The target is the bacterial addiction module antidote protein of the HigA family.

Target sequence: MTIQRQHLDQIDFSDVAEGADLMPPVTPGEILRTDFMEPLGLSANALAKALHVPPNRITAILNGTRSITADTALRLARYFKTTPQSWLNLQKNYELEVAKRTVGRAIETEVEPYAA

Starting binder sequence: MSKEEIDRILQEIIYAIMELEIREAVRLMKELIKRDPNVLGNTPRALRVYRVAKAFSRMYGVPL

Backbone model:
Amino acid sequence: MTIQRQHLDQIDFSDVAEGADLMPPVTPGEILRTDFMEPLGLSANALAKALHVPPNRITAILNGTRSITADTALRLARYFKTTPQSWLNLQKNYELEVAKRTVGRAIETEVEPYAA
Amino acid sequence: MSKEEIDRILQEIIYAIMELEIREAVRLMKELIKRDPNVLGNTPRALRVYRVAKAFSRMYGVPL
Repeated sequence: MTIQRQHLDQIDFSDVAEGADLMPPVTPGEILRTDFMEPLGLSANALAKALHVPPNRITAILNGTRSITADTALRLARYFKTTPQSWLNLQKNYELEVAKRTVGRAIETEVEPYAA
Repeated sequence: MSKEEIDRILQEIIYAIMELEIREAVRLMKELIKRDPNVLGNTPRALRVYRVAKAFSRMYGVPL
């Protein structure tokens, strides 16, 4: 086991990391665009054609206005050689992050845990 | 670190996150930051991948 020295005051990433928490949650569409399509030079229209879906489905996902459904996840998984769960995991995490930031405190106030 | 090496590691982190290998994703992210301490400030893609890793680390209880 490597002994880990904690040098947080020597690494100036804390201000950037703190600012990252203030930014809107990363959408699955951003990941699709930047980590999958851009490296391959794929346009939204080219991807839509490859997936056999209407182009507006892809553009809406990329713009963050439409969720990745199970159907879309299956198509993306086959095309990009991932699991369909991978895309649904991104979508689920995004939805929870948004919900926590918008309604999380209200829910914690008004919903009591089940008393076992 | 070269741009190509950073990009390769970032892609590896994204794949680990997507497969729910969260401990591995966190390990790789910490290693990248140690090797290139200014990467989050200098590389927009690195910051984006860090934000995804942090969101998943919170969801799955793996400290980042």

All structures and effects on binding described here were predicted from computer models, and none was measured.

## Variant 1: L47->E

Binder L47, in helix 3, rested against target V16. Its replacement was predicted to be neutral. Glutamate found no lasting partner, and binder Y50 and R51 lost their packing on target A20, suggesting that this hydrophobic patch contributed little. The starting design remained the incumbent.

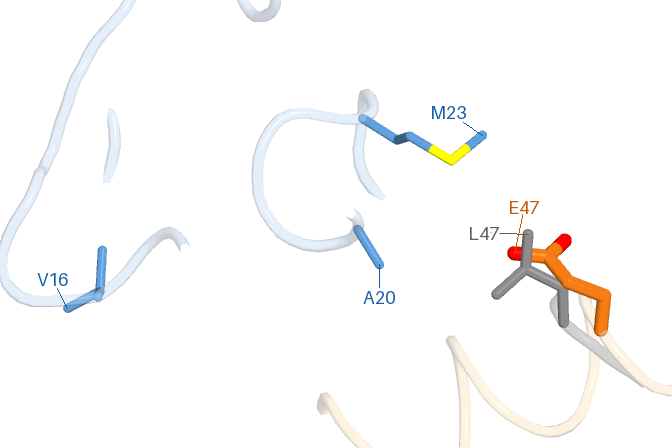
Binder L47->E near target V16, A20 and M23, with the old side chain gray, the new one orange and target residues blue. In every panel, a dashed line is a polar contact in that particular model; the text follows the consensus of the predictions, so the two can differ.

## Variant 2: I14->G

In binder helix 1, I14 packed against target I31 and D35. Glycine here came out far behind in the prediction. No reliable pose emerged, so the explanation is tentative: glycine removes a hydrophobic side chain and also tends to destabilize helices.

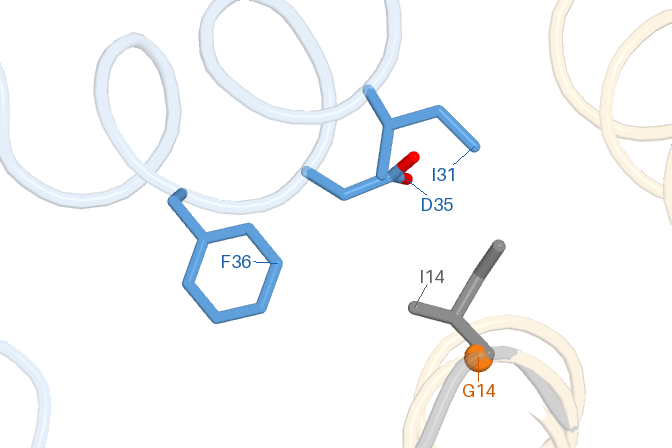
Binder I14->G, laid onto the earlier pose, with target I31, D35 and F36.

## Variant 3: L40->F

The binder's loop residue L40 lay against target F13 and V16. The prediction put the variant level with the incumbent. Phenylalanine kept both contacts while binder L47 lost target V16, so the larger ring apparently fitted without adding anything.

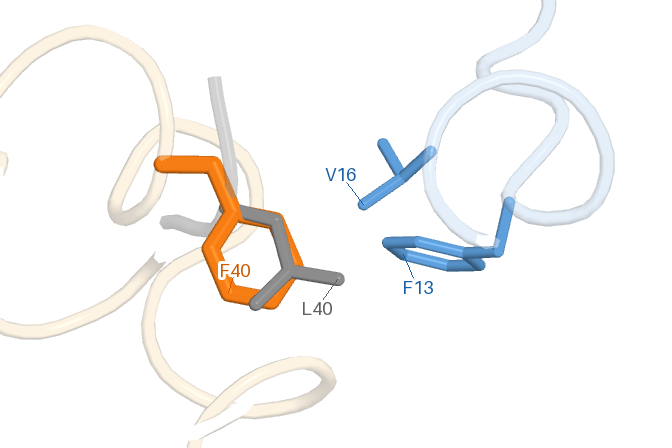
Binder L40->F beside target F13 and V16.

## Variant 4: Q11->H

Binder Q11, in helix 1, hydrogen-bonded to the backbone of target D35. Histidine was predicted to be tolerated. It made no persistent contact with the target, which suggested that the hydrogen bond was dispensable.

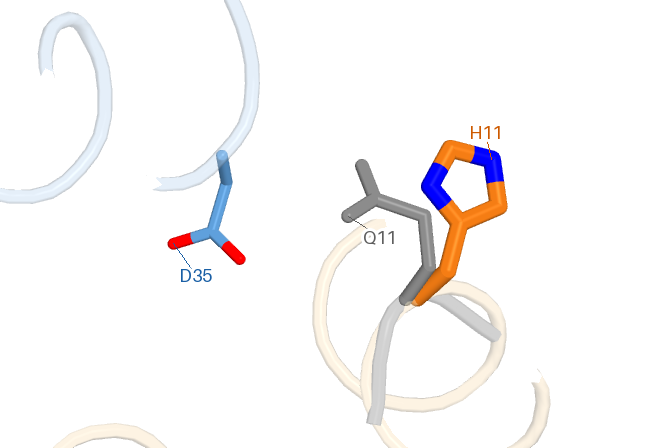
Binder Q11->H near target D35.

## Variant 5: Q11->R and R51->M

This variant replaced both binder Q11, with its bond to target D35, and helix 3 residue R51, which packed on target A20, M23 and V26 and hydrogen-bonded to the P24 backbone. Together they were predicted to be neutral.

In a shifted pose, binder R11 had no stable partner and M51 touched only target M23. A new hydrogen bond from binder Y60 to target N93 may have offset the losses.

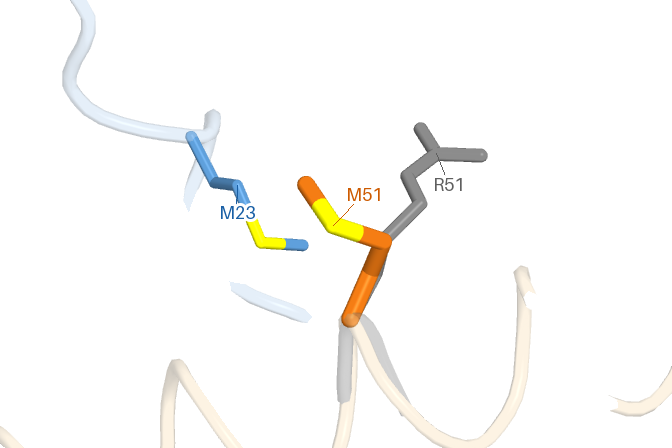
Binder R51->M near target M23, with the old binder laid onto the new pose.

## Variant 6: M18->I and L40->F

Binder M18, in helix 1, nestled among target F36, S86, W87 and L90, and its backbone hydrogen-bonded to S86 and N89. Binder L40 touched target F13 and V16. The pair of replacements was predicted to be severely damaging.

Binder I18 lost target W87, L90 and N89, and F40 kept only V16. Since L40->F alone had been tolerated, M18->I was the likelier cause. Isoleucine is shorter and branches near the backbone, so it probably could not reach as far into the pocket as flexible methionine.

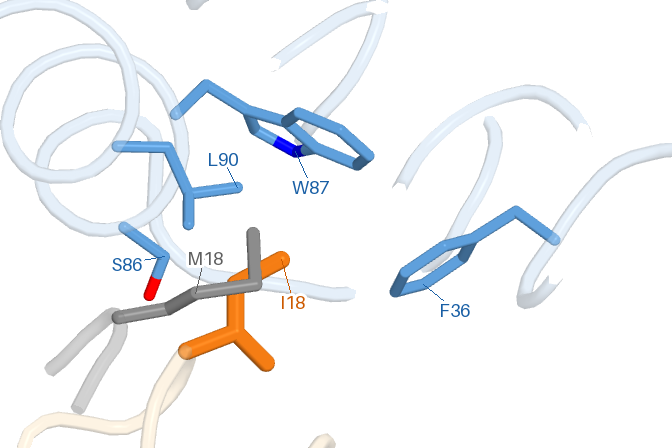
Binder M18->I among target F36, S86, W87 and L90.

## Variant 7: G41->R and L47->N

The binder's loop residue G41 only grazed target V16, while L47 packed against it. This variant came out ahead in the prediction and became the incumbent, carrying both replacements forward.

Neither new side chain held a steady target contact. Binder Y60 gained a hydrogen bond to target N93, but that had also appeared in variant 5 without a net benefit. The contacts did not explain the gain, and neither replacement could be credited alone.

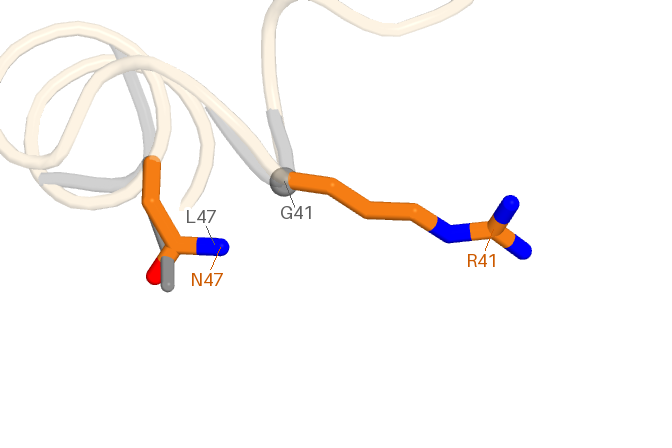
Binder L47->N and G41->R, with the old binder laid onto the new pose and no target residue close enough to draw.

## Variant 8: E19->Q

In the new incumbent, binder E19 in helix 1 hydrogen-bonded to target T83 and S86. Removing its charge was predicted to be neutral.

The pose shifted, and glutamine bonded to the backbone of target K81. Binder M18 gained packing on target T82 and backbone bonds to T83, while both M18 and L20 lost target N89. These exchanges seemingly balanced out.

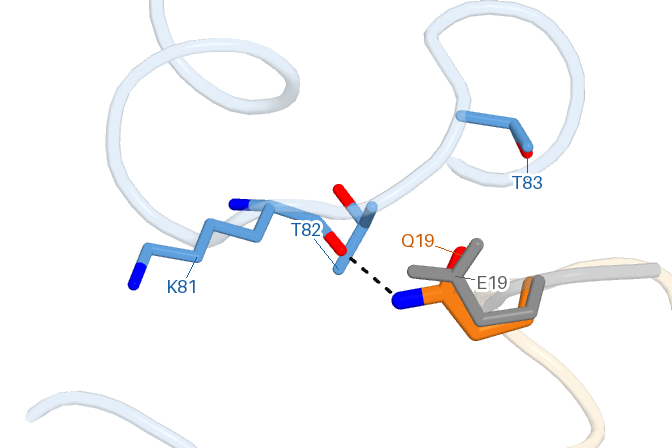
Binder E19->Q near target K81, T82 and T83, with the old binder laid onto the new pose.

## Variant 9: A55->K

Binder A55, in helix 3, lightly brushed target V26. Lysine left the variant even with the incumbent in the prediction.

With the pose shifted, it formed salt bridges to target D21 and E97, bonded to the M23 backbone and packed on M23, V26 and E97. It also approached the positive target R101. That repulsion, and the cost of immobilizing and desolvating a lysine, may have cancelled the gains.

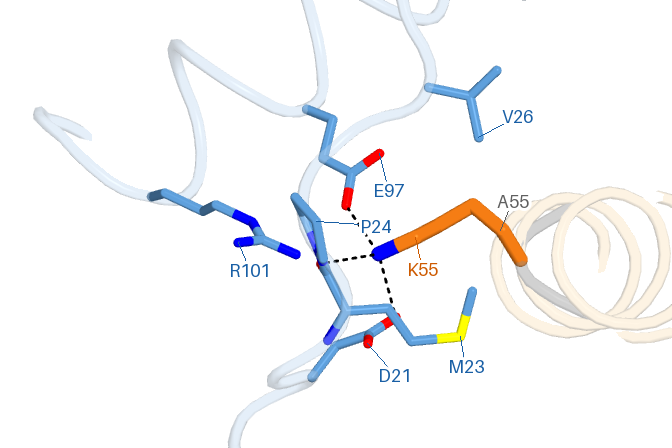
Binder A55->K among target D21, M23, P24, V26, E97 and R101, with the old binder laid onto the new pose.

## Variant 10: Y15->P

The ring of binder Y15, in helix 1, packed on target F36. Proline was predicted to be strongly deleterious. It kept no stable contact, and the binder adopted a different pose. Besides removing the ring, proline lacks the backbone NH that a helix needs, so it may have distorted the segment carrying I14 and M18.

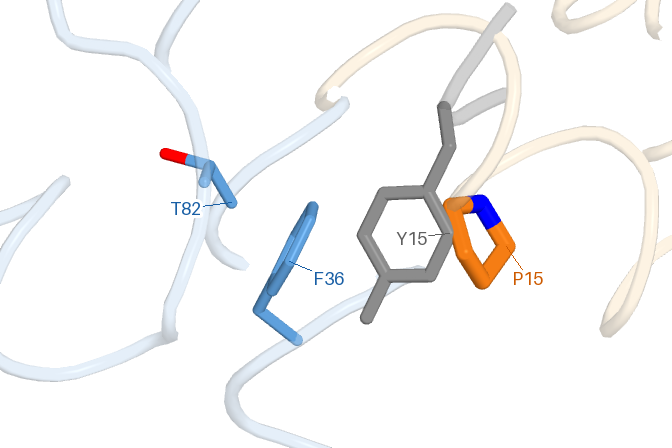
Binder Y15->P near target F36 and T82.

## Variant 11: A55->G

Binder A55, with its marginal contact to target V26, was this time replaced by glycine. The variant fell far behind in the prediction.

Glycine only skimmed target N93 and E97, the pose moved, and binder Y60 lost its bond to N93. Alanine and lysine both favor helices and glycine does not, so this position probably mattered chiefly for supporting helix 3.

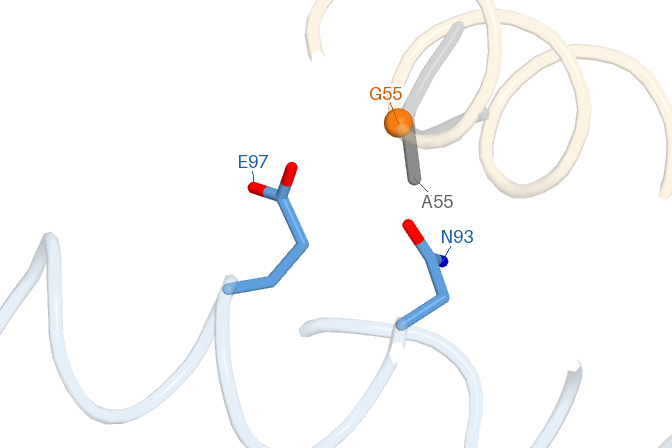
Binder A55->G near target N93 and E97, with the old binder laid onto the new pose.

## Variant 12: Y60->F

Binder Y60, in helix 3, packed on target N93 and hydrogen-bonded to it. Removing the hydroxyl was predicted to be tolerated. Phenylalanine hardly reached N93, further evidence that this bond did not account for the gain in variant 7.

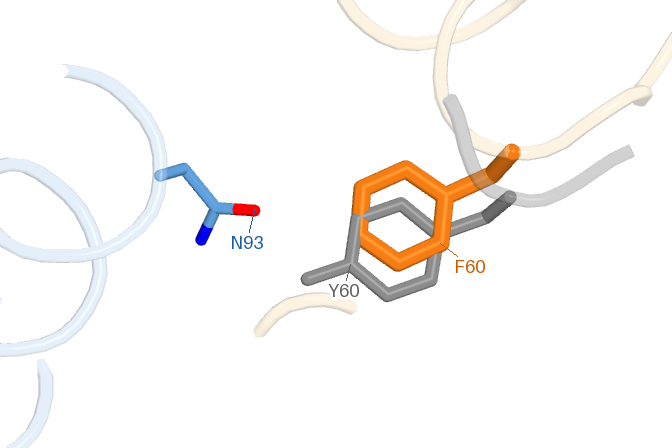
Binder Y60->F beside target N93.

## Variant 13: L20->P and F56->M

Binder L20, in the loop after helix 1, packed on target N89, and F56 in helix 3 lay against target V26 and N93. The prediction for this pair was strongly deleterious.

In a shifted pose, proline made only faint contact with target T83 and S86, methionine packed on N89 and N93, and binder E19 lost both hydrogen bonds. A constrained loop, the missing aromatic ring or both could have been responsible.

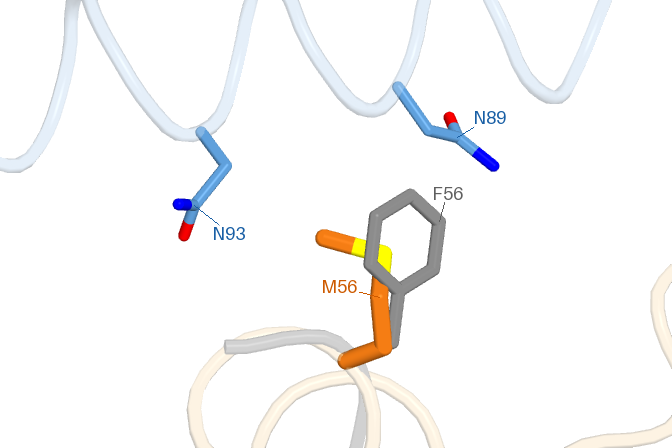
Binder F56->M near target N89 and N93, with the old binder laid onto the new pose.

## Variant 14: L20->G

Here binder L20, which rested on target N89, was replaced alone. The variant came out behind in the prediction.

Glycine scarcely met target T83 and S86, the pose shifted, and binder E19 again lost its bonds. Variant 8 had given up the N89 contact without a penalty, so leucine's value may have lain in its bulk and in shaping the loop.

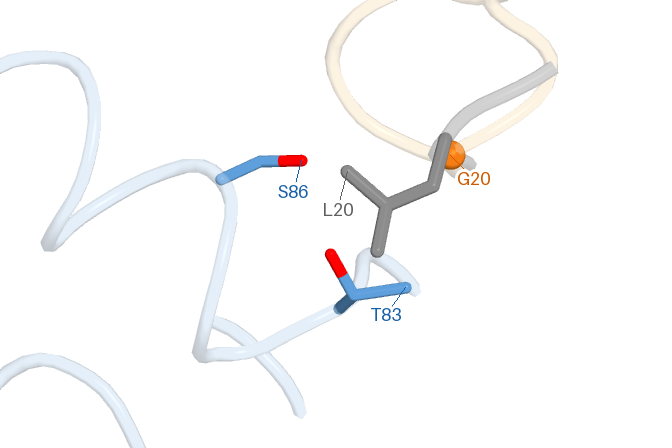
Binder L20->G near target T83 and S86, with the old binder laid onto the new pose.

## Variant 15: I14->G

Binder I14 still packed on target I31 and D35 in the incumbent. On this background, glycine was predicted to be severely damaging. The pose shifted, leaving it with just a trace of contact to D35 and none to I31. This supported the inference that the position needed a hydrophobic side chain.

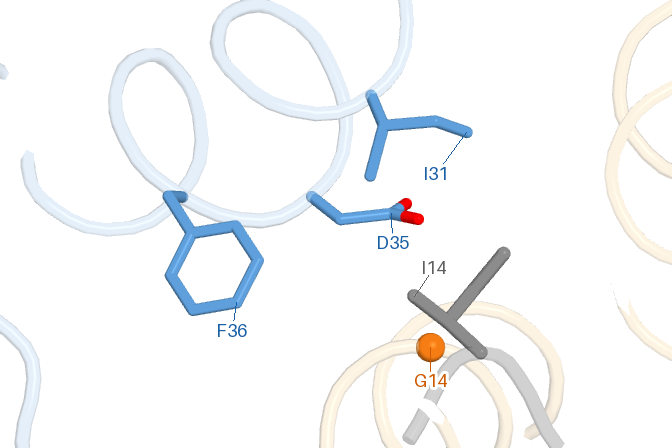
Binder I14->G near target I31, D35 and F36.

## Variant 16: R48->N

From helix 3, binder R48 packed on and hydrogen-bonded to target T34 and formed a salt bridge with D35. Asparagine came out far behind in the prediction. In the shifted pose it merely brushed target V26 and E30. Short and uncharged, it probably could supply neither arginine's reach nor its attraction to this acidic surface.

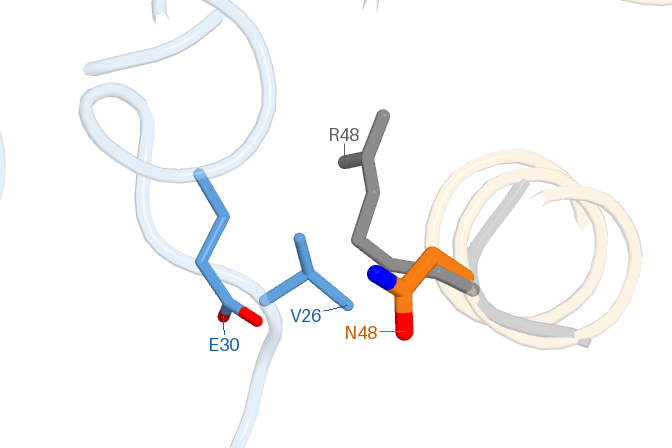
Binder R48->N near target V26 and E30, with the old binder laid onto the new pose.

## Variant 17: R45->K and F56->Q

Both replacements lay in binder helix 3, where R45 formed a salt bridge with target D35 and F56 packed on target V26 and N93. Together they were predicted to be highly damaging.

The pose moved, lysine barely reached D35, and glutamine only grazed target N89, L90 and N93. Binder I14 also lost target I31. Losing either the salt bridge or the aromatic packing could have been costly, and the variant did not separate them.

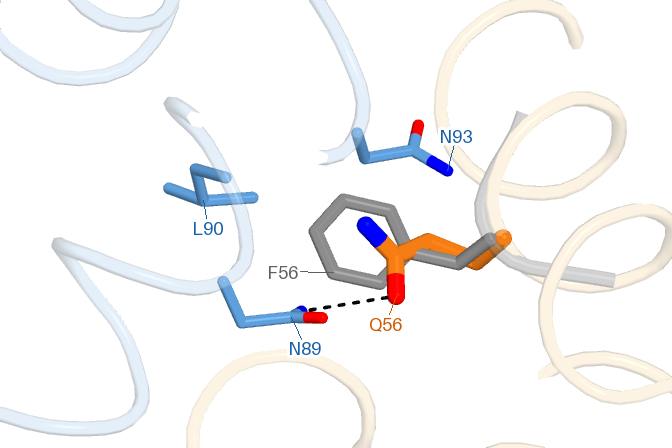
Binder F56->Q near target N89, L90 and N93, with the old binder laid onto the new pose.

## Variant 18: E19->R

Binder E19, the hydrogen-bonding partner of target T83 and S86, had its charge reversed. This was predicted to be beneficial, and the variant became the incumbent.

As the pose shifted, arginine bonded to the backbone of target K81, binder Y15 and M18 packed on target T82, and M18 formed backbone bonds with T83. Glutamine had produced much the same arrangement without a gain, so the K81 bond alone was not the explanation. Arginine's longer, charged side chain may have suited the backbone carbonyl better, and the added Y15 packing may have helped.

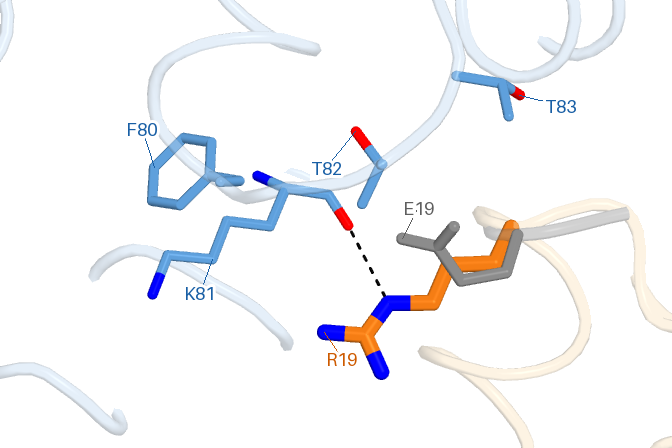
Binder E19->R near target F80, K81, T82 and T83, with the old binder laid onto the new pose.

## The resulting design

The best design carried E19->R, G41->R and L47->N. It came out far ahead of the start in the prediction, with a confidently modelled interface.

Final binder sequence: MSKEEIDRILQEIIYAIMRLEIREAVRLMKELIKRDPNVLRNTPRANRVYRVAKAFSRMYGVPL

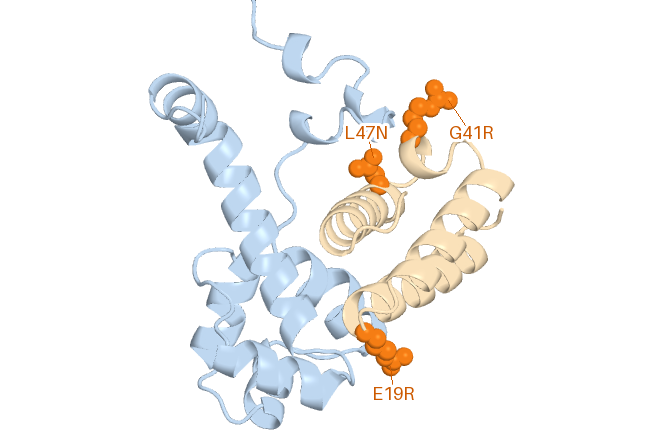
The whole final complex, with the target pale blue, the binder pale orange and side chains that differ from the start as orange spheres.

## What the target wants from a binder

The predictions favored a hydrophobic core on binder helix 1: I14 against target I31, Y15 against F36 and T82, and a long, flexible M18 reaching W87 and L90. Just beyond it, they favored arginine at binder position 19 for the target K81 backbone, and leucine at 20 beside target T83, Q85 and S86.

On binder helix 3, they favored a long, positive R48 beside target E30 and T34, and a helix-forming residue at 55. Keeping binder R45 at target D35 and the aromatic F56 on S86, N89 and L90 also looked prudent, though neither was replaced alone. Binder positions 11, 40, 47, 51 and 60 accepted the changes tried, and R41 with N47 was favored as a pair.

The predictions argued against glycine at binder positions 14, 20 and 55, proline at 15, a short neutral side chain at 48 and, probably, a shorter branched one at 18.